Notebook: step-by-step edits to a nanobody against an ATP synthase epsilon chain

The target is the ATP synthase epsilon chain from a Planctomycetota bacterium, possibly one domain of it. Its sequence is: MAQSKGIELVVVTPERQVLSQTVHSVVIPAHDGELGVLPGRASLMCELGIGQLRYSDAAGEHRLFIDGGFAQVHQNSVAVLTTRALSSGEITDDLIRGEESAESGAAARPAAQRQLAHRRVSVMRALRPTRR
The binder is a nanobody of 124 residues, numbered sequentially along the chain. The starting design is: QVQLVESGGGLVQAGGSLRLSCAASRRTYGIITMAWFRQAPGKEREFVAKILWYIGSTTYGDSVKGRFTISRDNAEYLVYLQMDSLKPEDTAVYYCAARDFFLRDPSGDEYDYWGQGTQVTVSS

Here is the predicted structure of the unmutated complex.
């Protein structure tokens, strides 16, 4: 029987370790697009954008909201350091409304900051729980 | 505030070995790199080795490659420098340093925390 191989995925914020487990696959939201992490030997460090971290395990596919940050990748290990990581169930209507209010208040700010606020709302809405 | 404390320095004959340790005073999730530097009297501080904390990838300075090994203990939040085949030229104060991704010191230094150093003396 072949022994299962995996990727050691760790996700941390300044306050806590959000996730630490062996997973089958990982896609990280690099600053300028999604990057699939291949099992392998190349070391990689990259800046993260606002987007989804996707990973799969025996239970299926999972997704986290990632609010920018940094990733370290080496061989079969991935570390994601981000200011916020939220599961689908942690994204509520109140949270999105709060981000929408910050987006409106950002109207007097540089266009880059407004783009980030729009991106946060967009990614959060895509990740919301579908049910009541 | 994180404080780094080095230990394990001392006097050793050429060809000998020492192991240095560096302990962090508290755990922080933002440390992404831990490193060793050294400085001999009258010389500039020299990079010795670094380890990417979460993934374990290591890098060495040319003067120590093949002789020194950096490693970590995740559970105890410690980093080590095993120094083998020591030469008189390795005599220096050795400093532990760490980079915290979330802190980002605006002073331009790539490392946010530094220890006070430990003396290593290699005699002929």
């Amino acid at each position: 029987m072949a022994q299962s191989k995996g990727i050691e995925l760790v996700v941390v914020t300044p306050e806590r370790q959000v996730l630490s487990q062996t997973v089958h696959s990982v896609v990280i939201p690099a600053h300028d697009g999604e990057l699939g992490v291949l099992p392998g030997r190349a070391s990689l460090m990259c800046e993260l954008g606002i987007g989804q971290l996707r990973y799969s395990d025996a239970a299926g596919e999972h997704r986290l909201f990632i609010d920018g940050g940094f990733a370290q990748v080496h061989q079969n290990s991935v570390a994601v350091l981000t200011t916020r990581a939220l599961s689908s169930g942690e994204i509520t209507d109140d949270l999105i409304r709060g981000e929408e209010s910050a987006e409106s208040g950002a109207a007097a700010r540089p266009a880059a900051q407004r783009q980030l606020a729009h991106r946060r709302v967009s990614v959060m809405r895509a990740l919301r729980p579908t049910r009541r | 505030q994180v404080q780094l404390v080095e230990s394990g320095g001392g006097l050793v004959q050429a060809g000998g070995s020492l192991r240095l340790s560096c302990a962090a005073s508290r755990r922080t999730y933002g440390i992404i790199t831990m490193a060793w530097f050294r400085q001999a009297p009258g010389k500039e501080r020299e990079f010795v080795a670094k380890i990417l904390w979460y993934i374990g990838s290591t890098t060495y300075g040319d003067s120590v490659k093949g002789r020194f090994t950096i490693s970590r203990d995740n559970a105890e939040y410690l980093v080590y420098l095993q120094m083998d085949s020591l030469k008189p030229e390795d005599t220096a104060v050795y400093y532990c340093a760490a980079r915290d991704f979330f802190l980002r010191d605006p002073s331009g230094d790539e490392y946010d925390y530094w220890g006070q150093g430990t003396q290593v003396t290699v005699s002929s």

The site on the target is a patch of strands, with V10, V12, F70, Q72, H74, S77, A79 and L81 along it, and bordering loops that include P14, E15 and T83. It is mostly greasy, with polar spots at Q72 and H74 and charged ones at E15 and R16. In the starting design, three binder loops cover it. From CDR1, Y29 lies against V12, E15, R16 and Q17, while I32 touches F70 and L81 and makes a backbone H-bond to Q72. From CDR2, Y54 sits on V10, V12, A79 and L81, I55 covers Q72, H74 and S77, and S57 touches H74. From CDR3, F101 meets G69, F70 and L81, and F102 reaches T13, P14, L81, T82 and T83.

All structures and binding changes here come from a prediction model's confidence in the interface; nothing was measured in the lab. Each step edits the best design so far.

Step 1 applies I55->Q and S57->A, both in CDR2. Predicted affinity for the I55->Q, S57->A variant goes down. The binder's I55 covers the target's Q72, H74 and S77; Q55 keeps Q72 and H74 but loses S77. S57 rests on H74, and the smaller A57 hardly reaches it. The likely reason is thinner cover around H74, though the two edits can't be separated. The starting design stays the best so far.

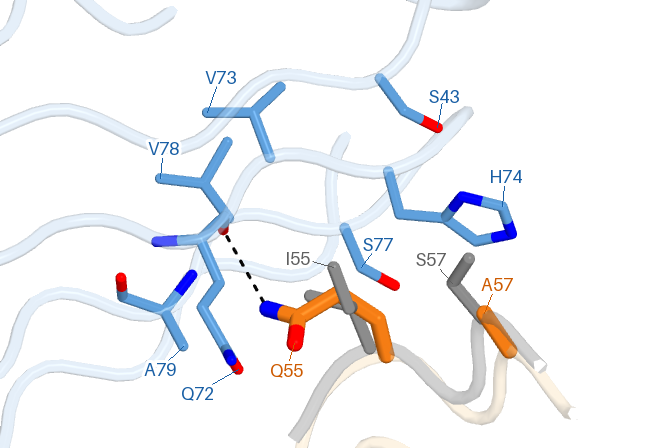
Close-up of I55->Q and S57->A near the target's Q72, H74 and S77, with the old side chains gray, the new ones orange and the target's residues blue. These views use one predicted model apiece and draw its polar contacts as dashes; the text follows the consensus of the predictions, so the two can differ.

Step 2 applies L52->E in CDR2 and F101->V in CDR3. With both edits applied, binding to the target is presumably enhanced. The binder's L52 only grazes the target's M45 and Q72, whereas E52 forms an H-bond to Q72. V101 is smaller than F101 and gives up G69, but keeps F70 and L81. A polar partner for Q72 may account for the gain, though the pair was tried together. Both edits are carried forward.

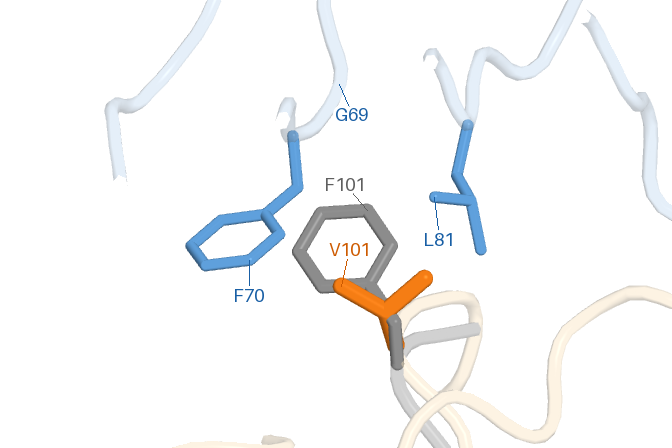
Close-up of F101->V beside the target's G69, F70 and L81.

Step 3 applies Y29->D in CDR1 and Y54->I in CDR2. Relative to the best design so far, the pair seems to strongly disfavor complex formation with the target. The binder's Y29 spans V12, P14, E15, R16 and Q17, and Y54 covers V10, V12, A79 and L81. With both tyrosines gone, the model no longer settles on a placement, so the new contacts can't be read. Losing two large aromatic rings at once is a plausible cause. The edits are dropped.

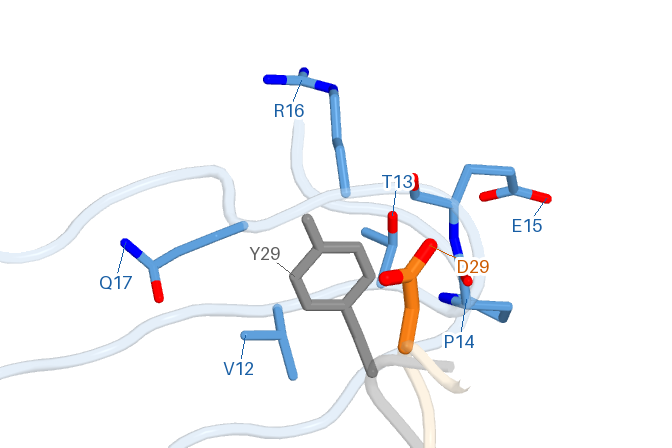
Close-up of Y29->D, laid onto the earlier design's pose, near the target's V12, E15, R16 and Q17.

Step 4 applies I55->V and S57->L in CDR2. Predicted affinity for the I55->V, S57->L variant goes up. V55 touches the same target residues as I55 did: Q72, H74 and S77. L57 still rests on H74, as S57 did, but with a larger, greasier side chain. That extra bulk may help, but the contact lists barely differ and don't settle which edit matters. Both are carried forward.

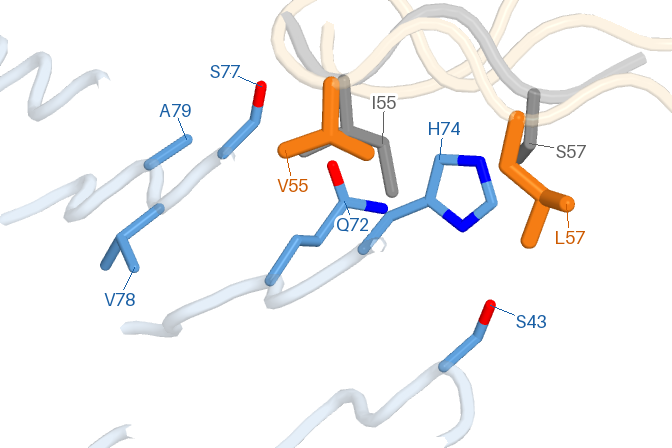
Close-up of I55->V and S57->L near the target's Q72, H74 and S77.

Step 5 applies Y29->V in CDR1 and V55->S in CDR2. With these edits applied, binding to the target is presumably much reduced. Y29 had been lying on the target's V12, E15, R16 and Q17, and V55 on Q72, H74 and S77. The model finds no reliable placement for the variant. Both new side chains are smaller, so lost surface cover is a fair guess. The best design so far is unchanged.

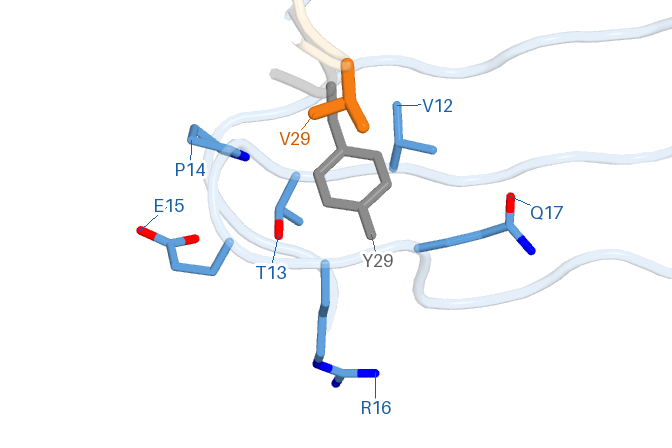
Close-up of Y29->V near the target's V12, E15, R16 and Q17.

Step 6 applies Y29->L in CDR1 and F102->R in CDR3. Relative to the best design so far, the pair seems to strongly disfavor complex formation with the target. L29 makes only faint contact with V12, T13, P14 and E15, and no longer reaches R16 or Q17. R102 keeps P14 alone of the five target residues F102 held. A flexible, charged arginine is probably a poor stand-in for an aromatic ring here. Neither edit is kept.

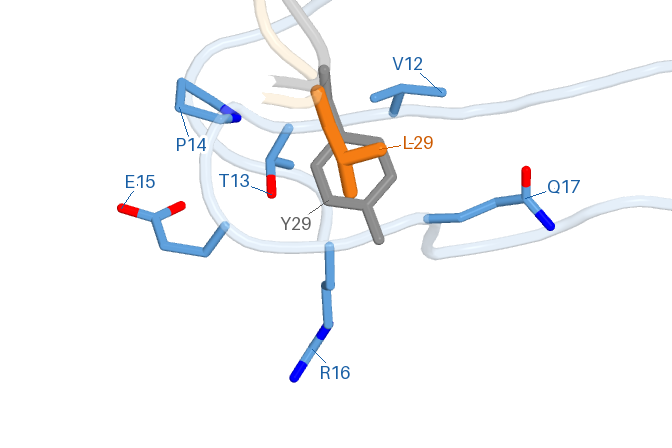
Close-up of Y29->L near the target's V12, T13, P14 and E15.

Step 7 applies I32->L in CDR1 and F102->Y in CDR3. Predicted affinity for the I32->L, F102->Y variant goes down. On paper the contacts look richer: L32 adds the target's F70 to Q72 and L81, and the side chain of Y102 makes H-bonds to the backbone of V12 and T82, losing only T83. The contacts don't explain the drop. The best design so far keeps I32 and F102.

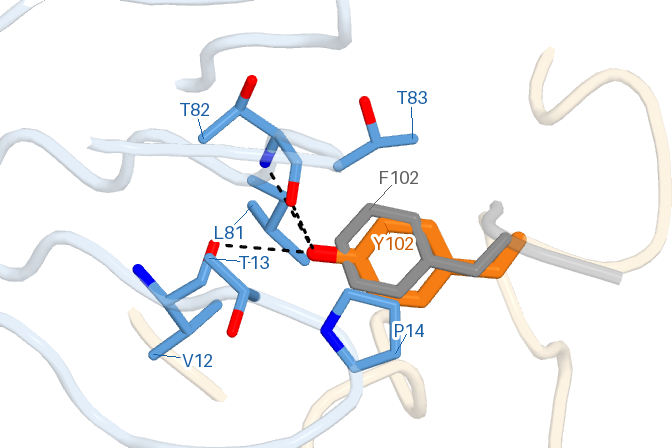
Close-up of F102->Y near the target's V12, T13, P14, L81, T82 and T83.

Step 8 applies V101->F and E110->D, both in CDR3. With these edits applied, binding to the target is presumably maintained. F101 regains the target's G69 alongside F70 and L81, while position 110 has no steady contact with the target before or after. Valine and phenylalanine seem about equally suited to this greasy spot, which hints that L52->E mattered more in step 2. With no clear gain, V101 and E110 stay.

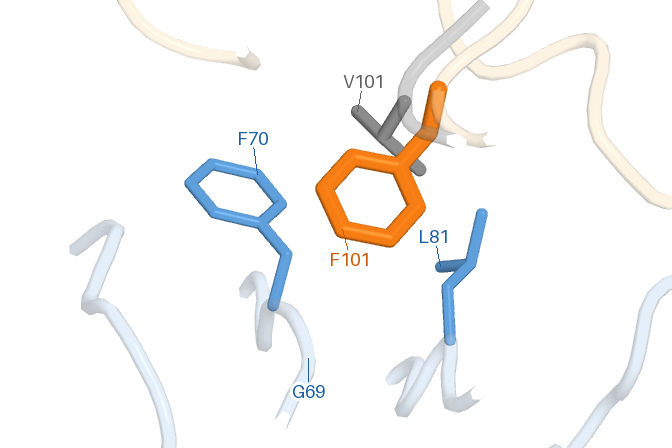
Close-up of V101->F beside the target's G69, F70 and L81.

Step 9 applies Y29->F in CDR1 and V55->F in CDR2. Relative to the best design so far, the pair seems to strongly disfavor complex formation with the target. F29 differs from Y29 only by the missing hydroxyl, while F55 is much bulkier than the V55 that sits on Q72, H74 and S77. The placement is again unreliable. Crowding at 55 or the lost hydroxyl at 29 could be to blame; this step can't say which. The edits are dropped.

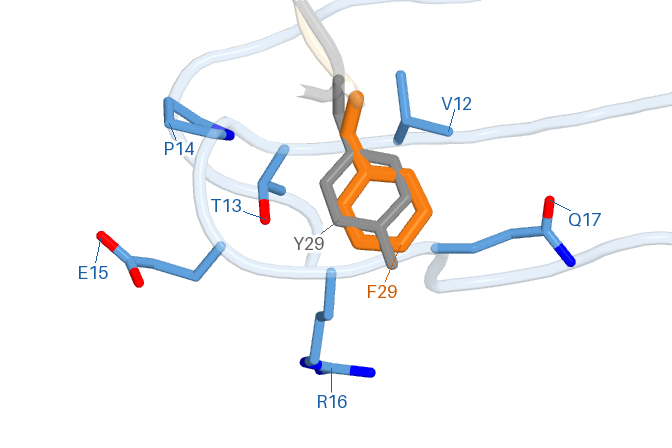
Close-up of Y29->F near the target's V12, E15, R16 and Q17.

Step 10 applies Y54->V in CDR2 and V101->F in CDR3. Predicted affinity for the Y54->V, V101->F variant goes down sharply. Y54 covers the target's V10, V12, A79 and L81, and the variant has no dependable placement. Since V101->F was about neutral in step 8, suspicion falls on Y54->V, whose smaller side chain probably can't cover that greasy patch. Y54 and V101 remain.

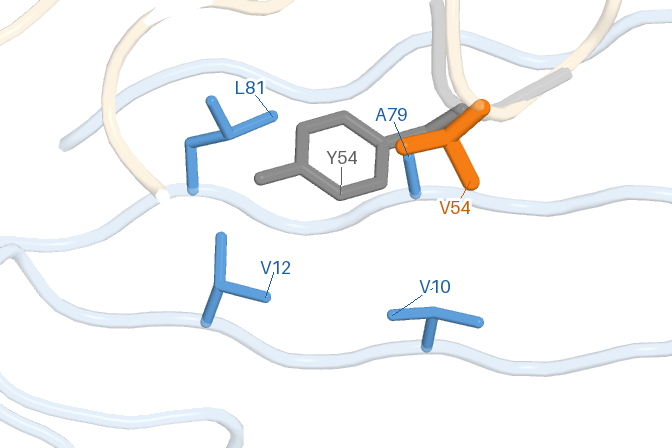
Close-up of Y54->V near the target's V10, V12, A79 and L81.

Step 11 applies G30->M in CDR1 and E52->S in CDR2. With these edits applied, binding to the target is presumably much reduced. G30 lightly touches L81; M30 gains V12, T13, P14 and L81. S52 loses the H-bond E52 made to Q72, and the binder's F102 lets go of T13 and L81. The bulky M30 may be displacing F102, at a net cost. The best design so far is unchanged.

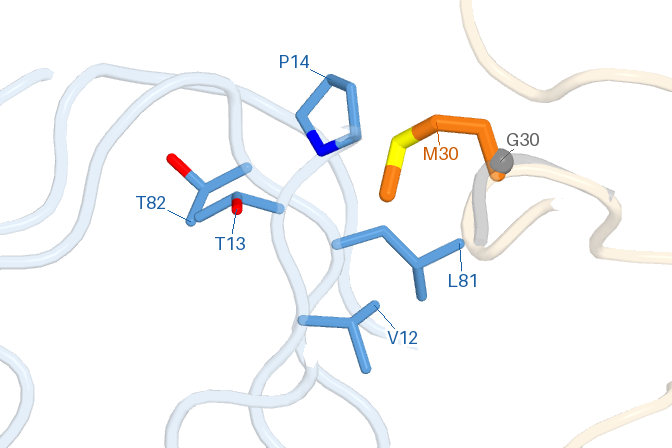
Close-up of G30->M near the target's V12, T13, P14 and L81.

Step 12 applies Y29->F in CDR1 and F102->M in CDR3. Relative to the best design so far, the pair seems to strongly disfavor complex formation with the target. F29 keeps R16 and Q17 but loses V12 and E15; M102 keeps only P14 and T83. The whole binder shifts, and I32 and V101 lose contacts with Q72 and F70. Methionine lacks the aromatic ring of F102, which may loosen this edge. Neither edit is kept.

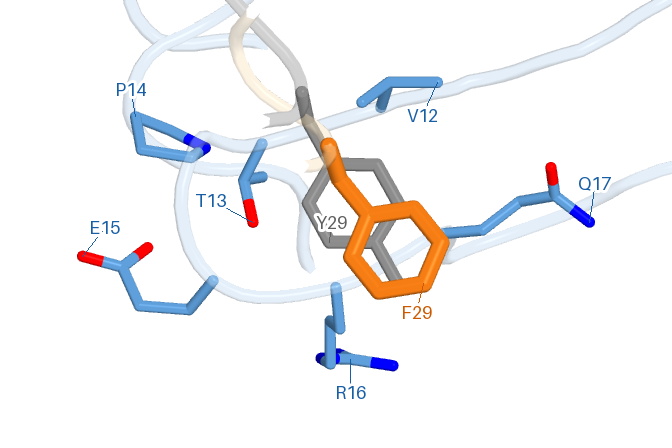
Close-up of Y29->F near the target's V12, E15, R16 and Q17.

Step 13 applies E52->W in CDR2 and R99->K in CDR3. Predicted affinity for the E52->W, R99->K variant goes up. W52 gives up the H-bond to Q72 but spreads over the target's L44, M45 and Q72. K99 has no steady contact, and R99 had little, only grazing F70. The broad greasy surface of tryptophan probably suits L44 and M45. Nearby, the binder's D105 now touches F70. Both edits are carried forward.

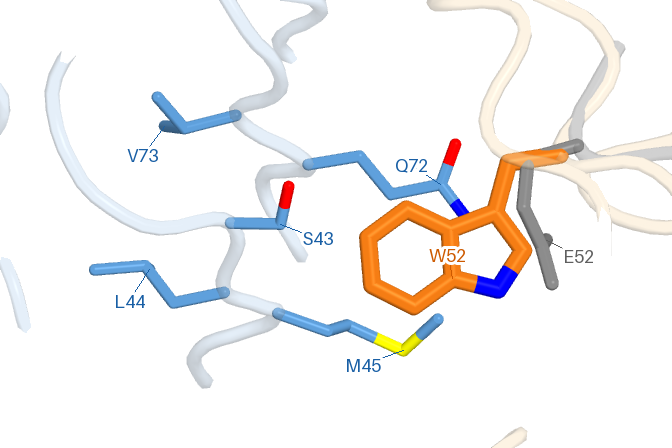
Close-up of E52->W near the target's L44, M45 and Q72.

Step 14 applies G30->R and I32->H in CDR1. With these edits applied, binding to the target is presumably much reduced. H32 keeps the backbone H-bond to Q72 and adds one from its side chain, but trades L81 for M45. R30 reaches P14. Elsewhere Y54 loses V10, and D105 and P106 both lose F70. A more polar side chain at 32 and a charged one at 30 probably fit this greasy surface poorly. The edits are dropped.

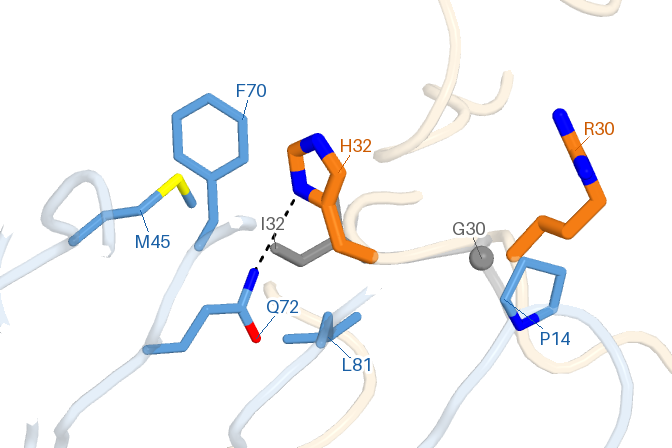
Close-up of I32->H and G30->R near the target's P14, M45, Q72 and L81.

Step 15 applies Y54->D and L57->M in CDR2. Relative to the best design so far, the pair seems to strongly disfavor complex formation with the target. Y54 holds V10, V12, A79 and L81, and L57 rests on H74; the variant has no trustworthy placement. Putting a negative charge against four greasy target residues is the likelier fault, though L57->M isn't cleared. Y54 and L57 stay.

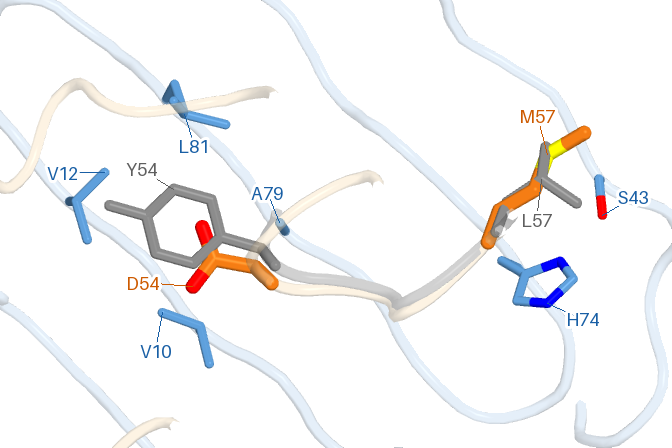
Close-up of Y54->D and L57->M near the target's V10, V12, H74, A79 and L81.

Step 16 applies Y29->D in CDR1 and P106->V in CDR3. Predicted affinity for the Y29->D, P106->V variant goes down sharply. D29 keeps V12 but loses E15, R16 and Q17, and V106 loses the contacts P106 had with M45 and F70. The short aspartate probably can't span what the tyrosine did. The best design so far is unchanged.

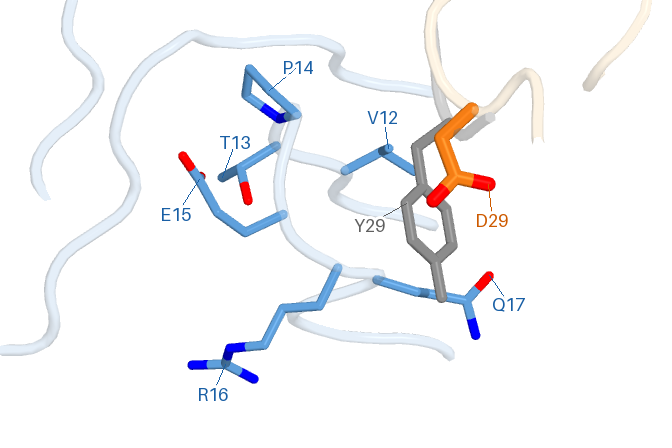
Close-up of Y29->D near the target's V12, E15, R16 and Q17.

Step 17 applies Y29->D in CDR1 and V55->L in CDR2. With these edits applied, binding to the target is presumably much reduced. V55 touches Q72, H74, S77 and V78, and Y29 holds its usual four residues; the variant finds no stable placement. The loss of the tyrosine ring is again a reasonable suspect, while L55 can't be judged alone. Neither edit is kept.

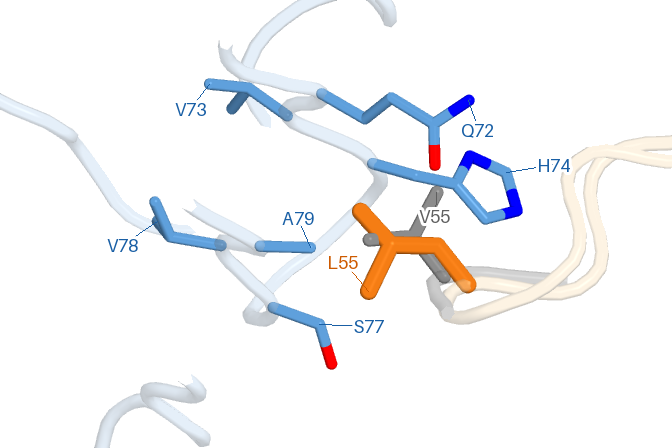
Close-up of V55->L near the target's Q72, H74, S77 and V78.

The overall best is therefore the design from step 13, predicted to bind far better than the start. It carries L52->W, I55->V, S57->L, R99->K and F101->V: QVQLVESGGGLVQAGGSLRLSCAASRRTYGIITMAWFRQAPGKEREFVAKIWWYVGLTTYGDSVKGRFTISRDNAEYLVYLQMDSLKPEDTAVYYCAAKDVFLRDPSGDEYDYWGQGTQVTVSS

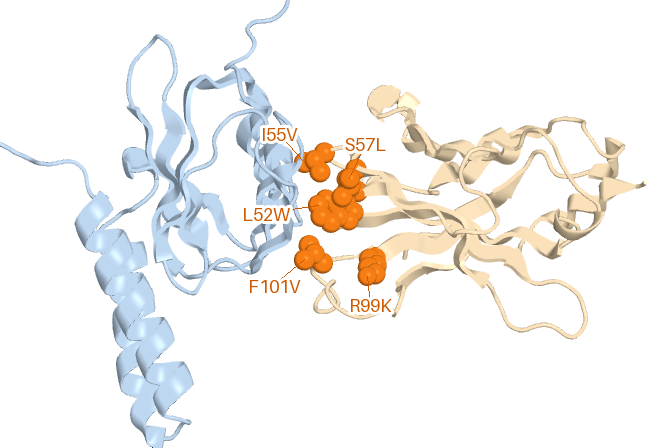
The whole final complex, with the target pale blue, the binder pale orange and the side chains that differ from the start as orange spheres.

What does this target want from a binder? The predictions favor a tyrosine at 29, lying across V12, E15, R16 and Q17. D, V, L and F there all came with large predicted losses, though always alongside a second edit. They also favor a tyrosine at 54 over V10, V12, A79 and L81, since I, V and D fared just as badly, again in pairs. An aromatic ring suits 102, where phenylalanine is preferred; R and M came with large losses and Y with a smaller one. Isoleucine is the safest choice at 32, beside Q72 and L81.

At 52, facing Q72, L44 and M45, glutamate appeared in one improved pair and tryptophan in a later one, so a broad aromatic looks best. At 55, a compact, greasy valine is favored over Q, S, F or L, and at 57 leucine over H74 is a good choice; both rest on paired edits. Position 101 accepts V or F against F70 and L81. What to avoid is small or charged side chains in place of the two tyrosines, charge at 102, and M or R in place of the glycine at 30, even when the new side chain gains contacts of its own.